# Shaping a minibinder for an Aspergillus CENP-V/GFA protein

How can one small protein cover a nonpolar patch, pair with an exposed strand edge and accommodate the charges scattered around both? This is the problem posed by our target, a CENP-V/GFA domain-containing protein from Aspergillus. All structures and outcomes described here are computed predictions, plausible but untested by experiment.

Target sequence: MSTKTLNGSCLCGKITYAVDLPASEPNPKVVVCHCISCKKYTGSAFSSNIMLSPSMLRYTSSTKPSIFTDTSADSGNPLARALCSECGSHFTSSPKDAPWTALKWGTLDDESRAQCSELGGEIYCKRRDGWVDSLAGEREGFLKAEGMS

Starting binder: GPIRIPTKEDLKREMDKLNKRLAEVQAAFAEASSGGSKGSKKLAAALETEVYAIIQLLLIYMAIEYPL

A model of the two together, with the target as the first chain:
Amino acid sequence: MSTKTLNGSCLCGKITYAVDLPASEPNPKVVVCHCISCKKYTGSAFSSNIMLSPSMLRYTSSTKPSIFTDTSADSGNPLARALCSECGSHFTSSPKDAPWTALKWGTLDDESRAQCSELGGEIYCKRRDGWVDSLAGEREGFLKAEGMS
Amino acid sequence: GPIRIPTKEDLKREMDKLNKRLAEVQAAFAEASSGGSKGSKKLAAALETEVYAIIQLLLIYMAIEYPL
């Protein structure tokens, strides 16, 4: 079976990963999230994510990420946030039992990150900061969600 | 304009539409894949790409309720 691979790592390089996709699969689109948790763990106005099924992501380093179980959402549903404990880079946010993981786009290596250059959605828009213009704007066909929790 | 999903009911409706489309594209892919011609192979490849694109969109829709 023909596959293509995207690669990524944390800031310090101690943890590395690969994303394996069928060659026929489009490269994932970027979803930005303006929620308050995203601001806290990134130190930025929003997080940038590619949405994967968990089987597509494999860590390739001997060191694996640390897990922070985040229960701060209004629903109380836990989210596992994987990070490098040495440098603080966040890799994924994963709810329990969901068929997806949100990989942090910024941890992709430069070549791989360039291949994921299309916006797919903008969520938690009710939390978008006033100094940040909408990334989706009024463009046709892009998901723009205010936030439900 | 953008795709807006203000309520959980709207989300379910949009996901039901995508799942229906996915089933249709998967059936067409199976049909095209049973052909051996270059035209059937080209169609099957395009349909397979669409299957994955719909699955990726469903993953995004499932995530809109979560603080990523």
């Amino acid at each position: 079976m023909s596959t293509k691979t995207l690669n990524g790592s944390c800031l310090c390089g101690k943890i590395t990963y690969a994303v394996d996709l069928p060659a026929s699969e489009p490269n994932p689109k970027v979803v930005v999230c303006h929620c308050i948790s995203c601001k806290k763990y990134t130190g930025s106005a929003f997080s940038s994510n590619i949405m994967l099924s968990p089987s597509m992501l494999r860590y390739t380093s001997s060191t694996k990420p640390s897990i922070f179980t985040d229960t701060s959402a209004d629903s109380g549903n836990p989210l596992a946030r994987a990070l490098c404990s040495e440098c603080g880079s966040h890799f994924t946010s994963s709810p329990k039992d969901a068929p997806w993981t949100a990989l942090k786009w910024g941890t992709l290596d430069d070549e791989s990150r360039a291949q994921c250059s299309e916006l797919g959605g903008e969520i938690y828009c009710k939390r978008r900061d006033g100094w940040v213009d909408s990334l989706a704007g009024e463009r046709e066909g892009f998901l723009k969600a205010e936030g439900m929790s | 304009g953008p795709i807006r999903i203000p309520t959980k009911e709207d989300l379910k409706r949009e996901m039901d539409k995508l799942n229906k489309r996915l089933a249709e594209v998967q059936a067409a892919f199976a049909e095209a894949s049973s052909g051996g011609s270059k035209g059937s192979k080209k169609l099957a490849a395009a349909l397979e790409t669409e299957v994955y694109a719909i699955i990726q969109l469903l993953l995004i829709y499932m995530a809109i309720e979560y603080p990523l």

The 68-residue binder meets the target through an N-terminal strand, its second helix and a short C-terminal tail. Each trial mutates the baseline, meaning the best design so far.

## Trial 1

The mutations are R to P at position 4, P to I at position 6 and E to L at position 65. The strand's R4 lies near the like-charged target K144, while P6 grazes target M148 and the helical E65 rests against it.

These mutations yield a binder predicted to grip far less firmly, so the baseline stays. No reliable binding pose emerges. Proline lacks a backbone NH and may distort the strand, though any of the mutations could be responsible.

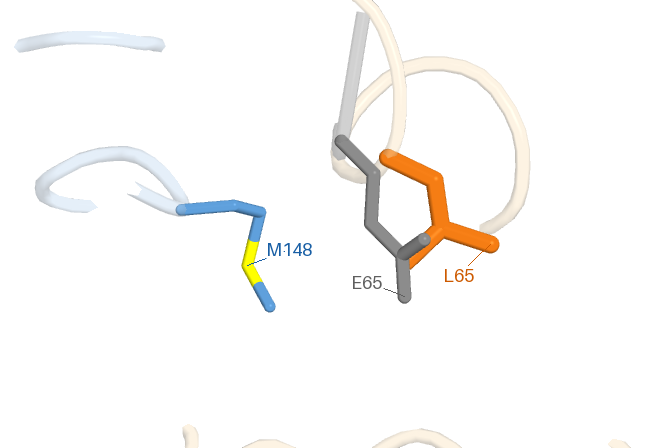
E to L at position 65 beside target M148, with the old side chain gray, the new one orange and target residues blue. Each close-up shows one of several predicted models, with close polar atoms joined by dashes; only those that persist from model to model count as bonds in the text.

## Trial 2

This trial combines R to H at position 4, P to K at position 6 and P to G at position 67. R4 and P6 lie near target K144 and M148, respectively. In the tail, P67 contacts target C35 and A73, and its backbone hydrogen-bonds to target R81.

The changes seem to help predicted binding, and all three enter the baseline. H4 lies against target K144, K6 meets target E146, and G67 makes only glancing contact. Binder I5 gains backbone hydrogen bonds to target K144 and E146. Less repulsion and longer strand pairing may outweigh the lost proline contacts.

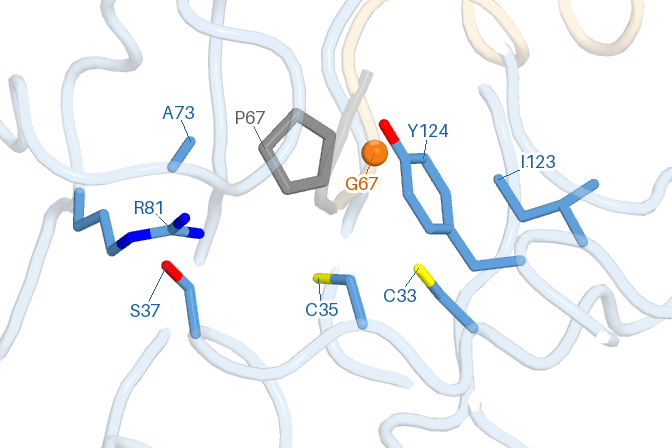
P to G at position 67, near target C35, A73 and R81.

## Trial 3

The mutations are I to F at position 5, A to I at position 63 and E to M at position 65. I5 pairs with the target strand and touches its A145. A63 sits against target W100, and E65 contacts target M148 and N77.

The variant's predicted binding falls far short of the baseline, which stands. Without a dependable pose, contacts cannot explain why, although larger side chains at 5 and 63 may crowd the interface.

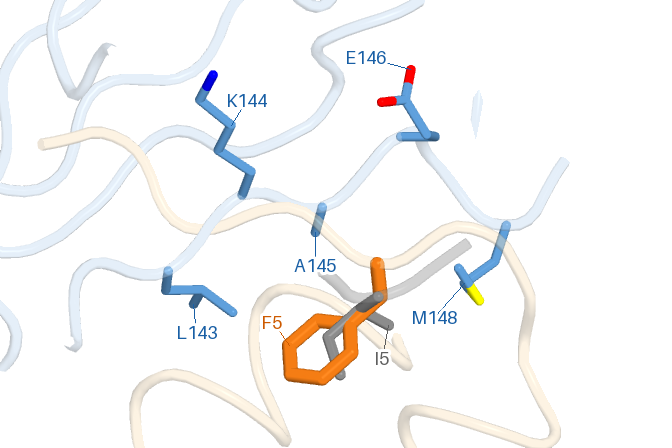
I to F at position 5, laid onto the earlier design's pose beside target K144, A145 and E146.

## Trial 4

Here the binder changes K to A at position 6, I to V at position 60 and L to Y at position 68. K6 touches target E146, and I60 covers target V31 and M51. The terminal L68 fills a pocket lined by target C33, N49, M51, W100, A102 and I123.

Computed affinity falls, and the baseline is kept. A6 barely reaches the target, V60 keeps the same partners, and Y68 adds target V31. An extra contact need not be favorable: tyrosine may be too bulky or polar for this pocket.

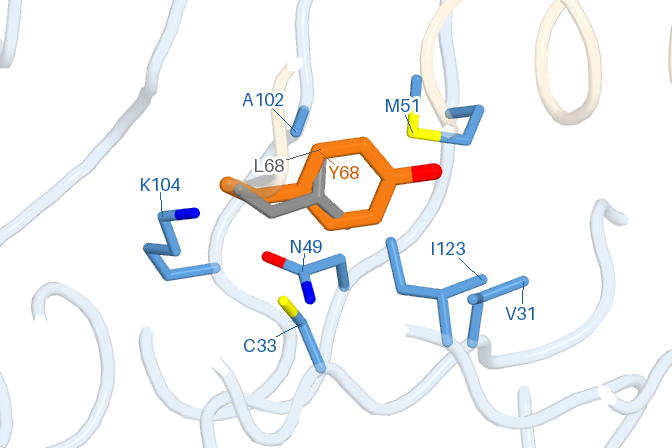
L to Y at position 68, among target V31, C33, M51 and I123.

## Trial 5

The mutations are G to S at position 1, I to Y at position 64 and G to W at position 67. G1 hydrogen-bonds to target E140 and G141, I64 nestles against target L143, A145 and M148, and G67 only skims the surface.

The resulting binder is expected to hold the target much less firmly and is dropped. W67 reaches target C35, S75, Y124 and G147, but Y64 trades target L143 for G147, and S1 loses target E140. The large rings may displace the helix end, since binder Y66 also loses target D97 and A98.

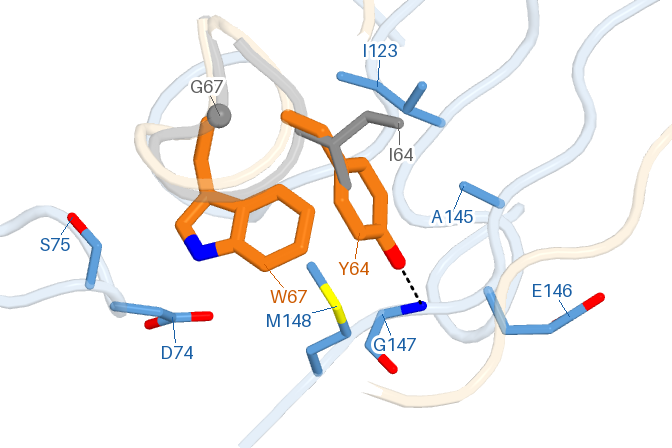
G to W at position 67 and I to Y at position 64, near target S75, G147 and M148.

## Trial 6

This trial makes I to M at position 5, L to I at position 59 and I to E at position 64. I5 touches target A145, L59 spans target M51, L52 and W100, and I64 covers target L143, A145 and M148.

The changes appear to hurt modelled binding, leaving the baseline in place. M5 preserves the strand pairing, but I59 loses target L52. E64 hydrogen-bonds to the target backbone, which may not repay the cost of placing a charge on a nonpolar surface.

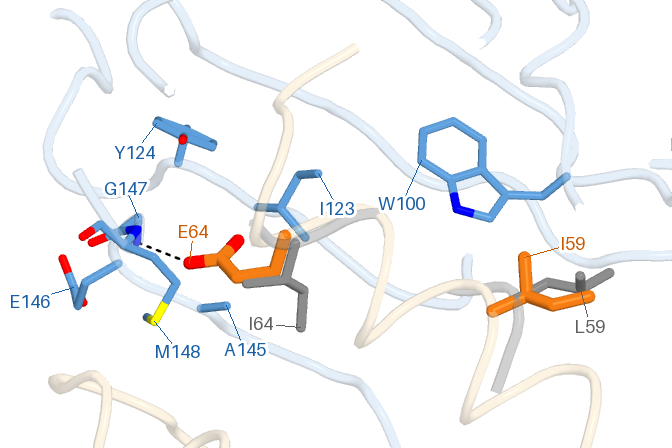
I to E at position 64 and L to I at position 59, with target W100, A145 and M148.

## Trial 7

The mutations are I to Q at position 3, I to W at position 5 and Y to H at position 66. The isoleucines pair with the backbone of target F142, K144 and E146. Y66 lies among target N77, L79, P95, A98 and W100 and hydrogen-bonds to target D97.

The variant's predicted binding greatly underperforms the baseline, so it is discarded. Q3 keeps only its bond to target K144, W5 loses its backbone pairing, and H66 no longer reaches target L79, D97 or A98. Both a loosened strand and a smaller ring probably contribute.

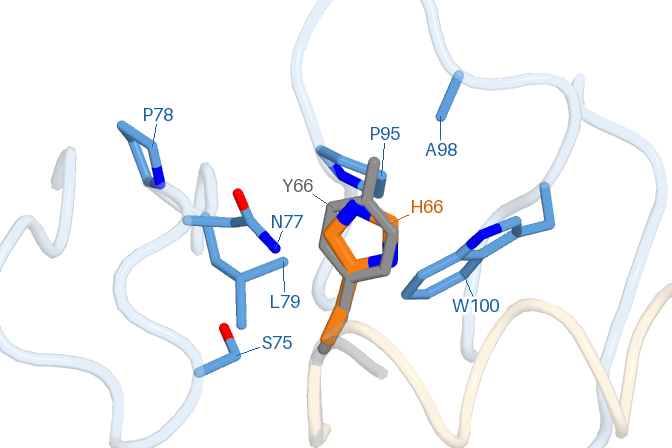
Y to H at position 66, among target L79, P95, A98 and W100.

## Trial 8

The second helix receives V to I at position 51 and Y to H at position 52. Binder V51 has no lasting target contact, while Y52 leans on target P22 and E25.

With these mutations, predicted affinity holds about steady, and the baseline is unchanged. I51 remains out of contact and H52 keeps the same partners, suggesting that either ring serves here.

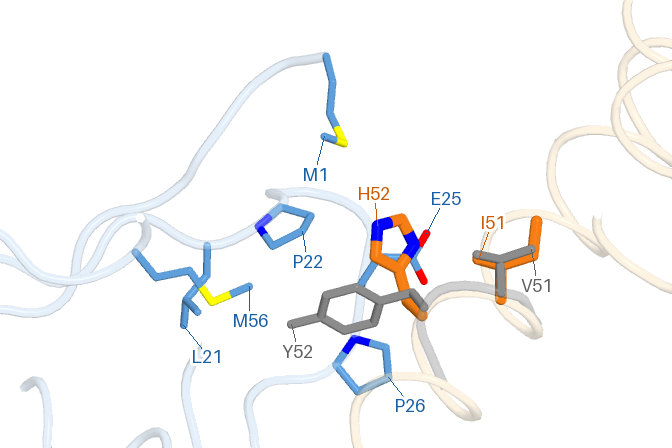
Y to H at position 52 and V to I at position 51, with target P22 and E25.

## Trial 9

The mutations are Y to D at position 52 and G to P at position 67. Y52 rests on target P22 and E25, and G67 brushes the rim of the target's pocket.

This pair yields a binder with a weaker predicted grip, so neither mutation is kept. P67 recovers its original contacts, but D52 loses target P22 and, despite bonding to target S24, brings a negative charge beside target E25. Repulsion is a plausible cause, as is a stiffer tail.

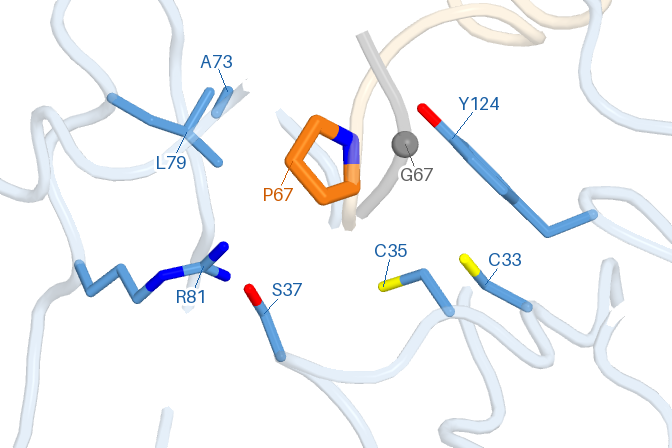
G to P at position 67, near target C35, A73 and R81.

## Trial 10

This trial combines Y to F at position 52, A to Y at position 63 and E to M at position 65. Y52 contacts target P22 and E25, A63 faces target W100, and E65 meets target N77 and M148.

The changes seem to hurt computed binding severely, and the baseline stays. F52 keeps the old contacts, while M65 barely engages. Y63 reaches target M51 and A102, but binder L59, I60 and Y66 all lose contacts, as though the large ring wedges the helix away.

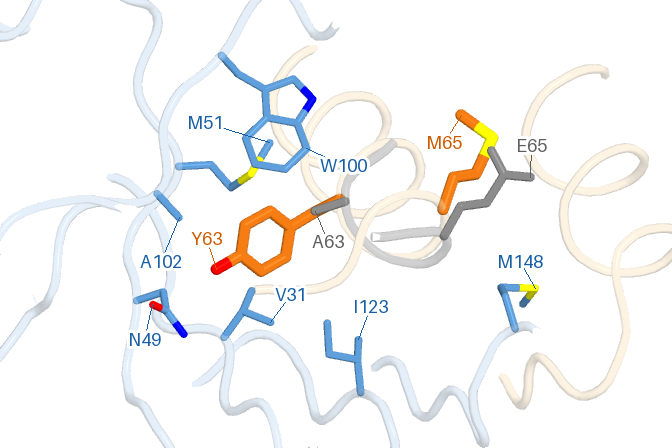
A to Y at position 63 and E to M at position 65, with target M51, W100, A102 and M148.

## Trial 11

The mutations are T to I at position 7, M to F at position 62 and E to I at position 65. T7 grazes target M148, M62 lies on target P99, and E65 touches target M148 while its backbone bonds to target N77.

The variant is predicted to bind less well than the baseline and is set aside. I7 finds no steady partner, F62 shifts to target W100, and I65 loses the backbone bond. A beta-branched residue at 65 may unsettle the helix end, although its effect is not isolated.

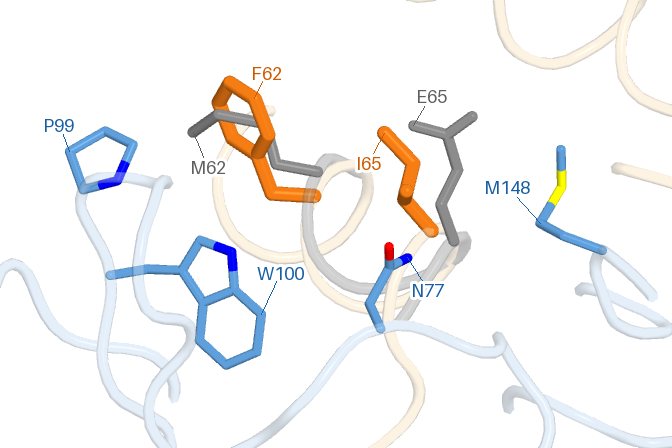
E to I at position 65 and M to F at position 62, with target N77, P99, W100 and M148.

## Trial 12

Here the binder changes P to Q at position 2, Y to H at position 52 and L to M at position 59. P2 touches target E138, Y52 meets target P22 and E25, and L59 covers target M51, L52 and W100.

Predicted affinity rises, and this variant becomes the baseline. Q2 hydrogen-bonds to the backbone of target G137 and R139 and rests on target F142. H52 and M59 keep their predecessors' partners. Since trial 8 included H52 with little effect, the gain probably comes from glutamine's bonds, methionine's flexible fit, or both.

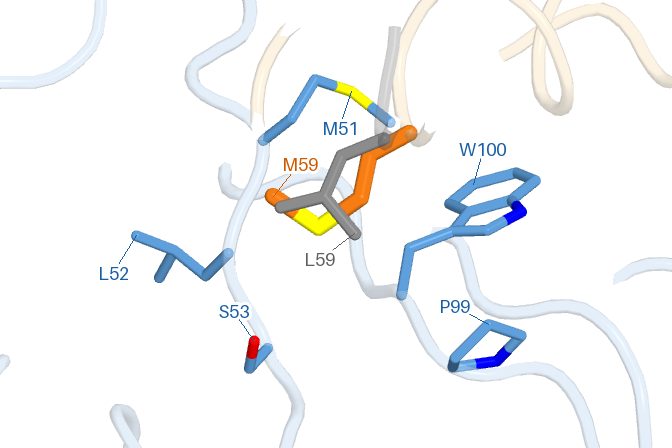
L to M at position 59, against target M51, L52 and W100.

## Trial 13

The mutations are Q to R at position 2, M to V at position 59 and Y to K at position 66. Q2 bonds to target G137 and R139, M59 spans target M51, L52 and W100, and Y66 lies against target N77, L79, P95 and W100.

They yield a binder modelled to grip far less firmly, so the baseline holds. R2 exchanges the bonds to the target backbone for a salt bridge with target E138. V59 loses target L52, and K66 loses target N77, L79 and W100. The new ion pair apparently cannot offset these losses.

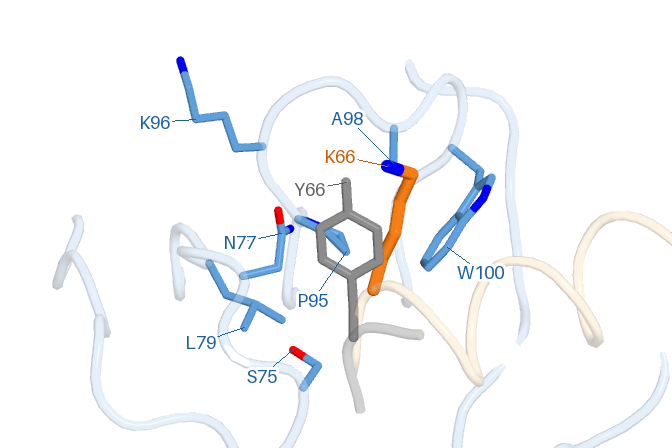
Y to K at position 66, among target N77, L79, P95 and W100.

## Trial 14

The second helix receives I to K at position 55 and L to D at position 57. I55 has no persistent target contact, and L57 only grazes target L143.

The changes seem to help predicted binding, and both join the baseline. D57 forms a salt bridge with target K29, a likely source of the gain. K55 stays out of contact but may suit the helix surface, so the credit cannot be divided.

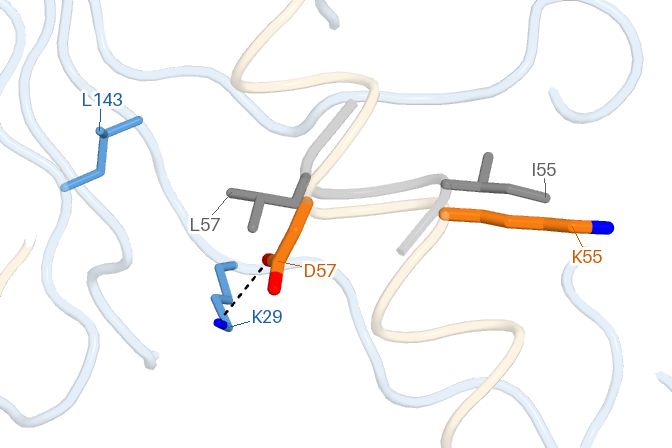
L to D at position 57 and I to K at position 55, with target K29 and L143.

## Trial 15

The mutations are Q to V at position 2, T to S at position 7 and H to E at position 52. Q2 bonds to target G137 and R139, and T7 brushes target M148. H52 touches target P22 and now hydrogen-bonds to target S24 and E25.

The variant's computed binding trails the baseline, which is retained. S7 changes little, but V2 cannot make glutamine's hydrogen bonds. E52 loses histidine's bonds and probably repels target E25, echoing the aspartate of trial 9.

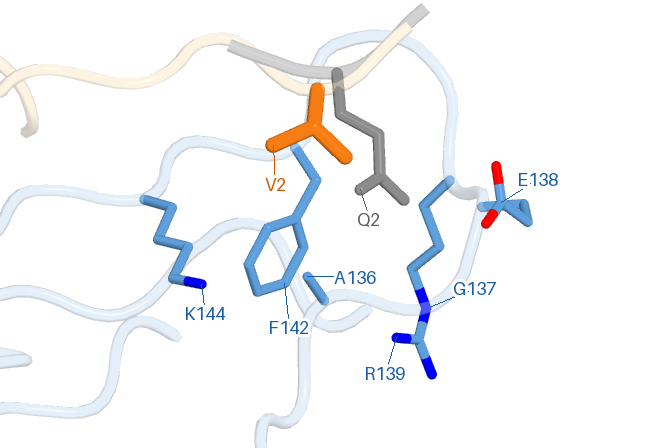
Q to V at position 2, near target G137, R139 and F142.

## Trial 16

This trial makes G to Y at position 1, I to W at position 3 and L to Y at position 68. G1 bonds to target E140 and G141, I3 pairs with target F142 and K144, and L68 occupies the target's pocket.

Predicted affinity falls sharply, and the baseline stands. Y1 loses the bond to target G141, and W3 loses its strand pairing. Y68 makes the same contacts as in trial 4, so the steeper decline may reflect the disrupted strand.

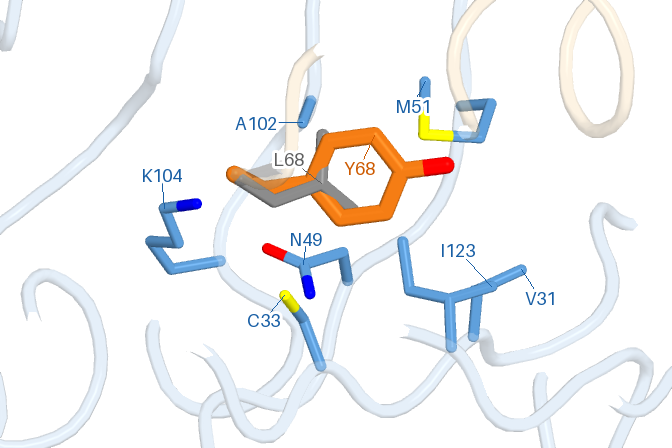
L to Y at position 68, among target V31, C33, A102 and I123.

## What the target asks of a binder

The best design comes from trial 14 and also carries the mutations of trials 2 and 12. It is predicted to bind far better than the starting binder, with a confidently modelled interface.

Final binder: GQIHIKTKEDLKREMDKLNKRLAEVQAAFAEASSGGSKGSKKLAAALETEVHAIKQDLMIYMAIEYGL

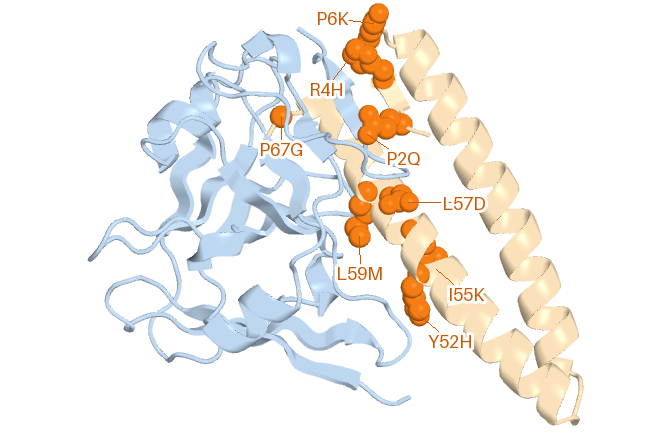
The final complex, with the target pale blue, the binder pale orange and side chains that differ from the start as orange spheres.

Because the mutations come in groups, preferences at single positions are inferences. At the binder's N terminus, the predictions favor backbone pairing with target G141 through E146, supported by G1, I3 and I5. They also favor a hydrogen-bonding glutamine at 2, with H4 and K6 alongside.

Along the helix, they favor a neutral ring at 52 near target E25, and an acid at 57 facing target K29, accompanied by K55. Binder M59, I60, M62, a small A63, I64 and an aromatic Y66 cover the nonpolar surface. A flexible G67 leads to L68, whose side chain fills the pocket while its backbone bonds to target Y41, R81, S93 and K104.

The predictions disfavor large aromatics at 1, 3, 5, 63, 67 and 68, acids at 52 and 64, beta-branched residues at 59, nonpolar replacements for E65, and histidine or lysine in place of Y66.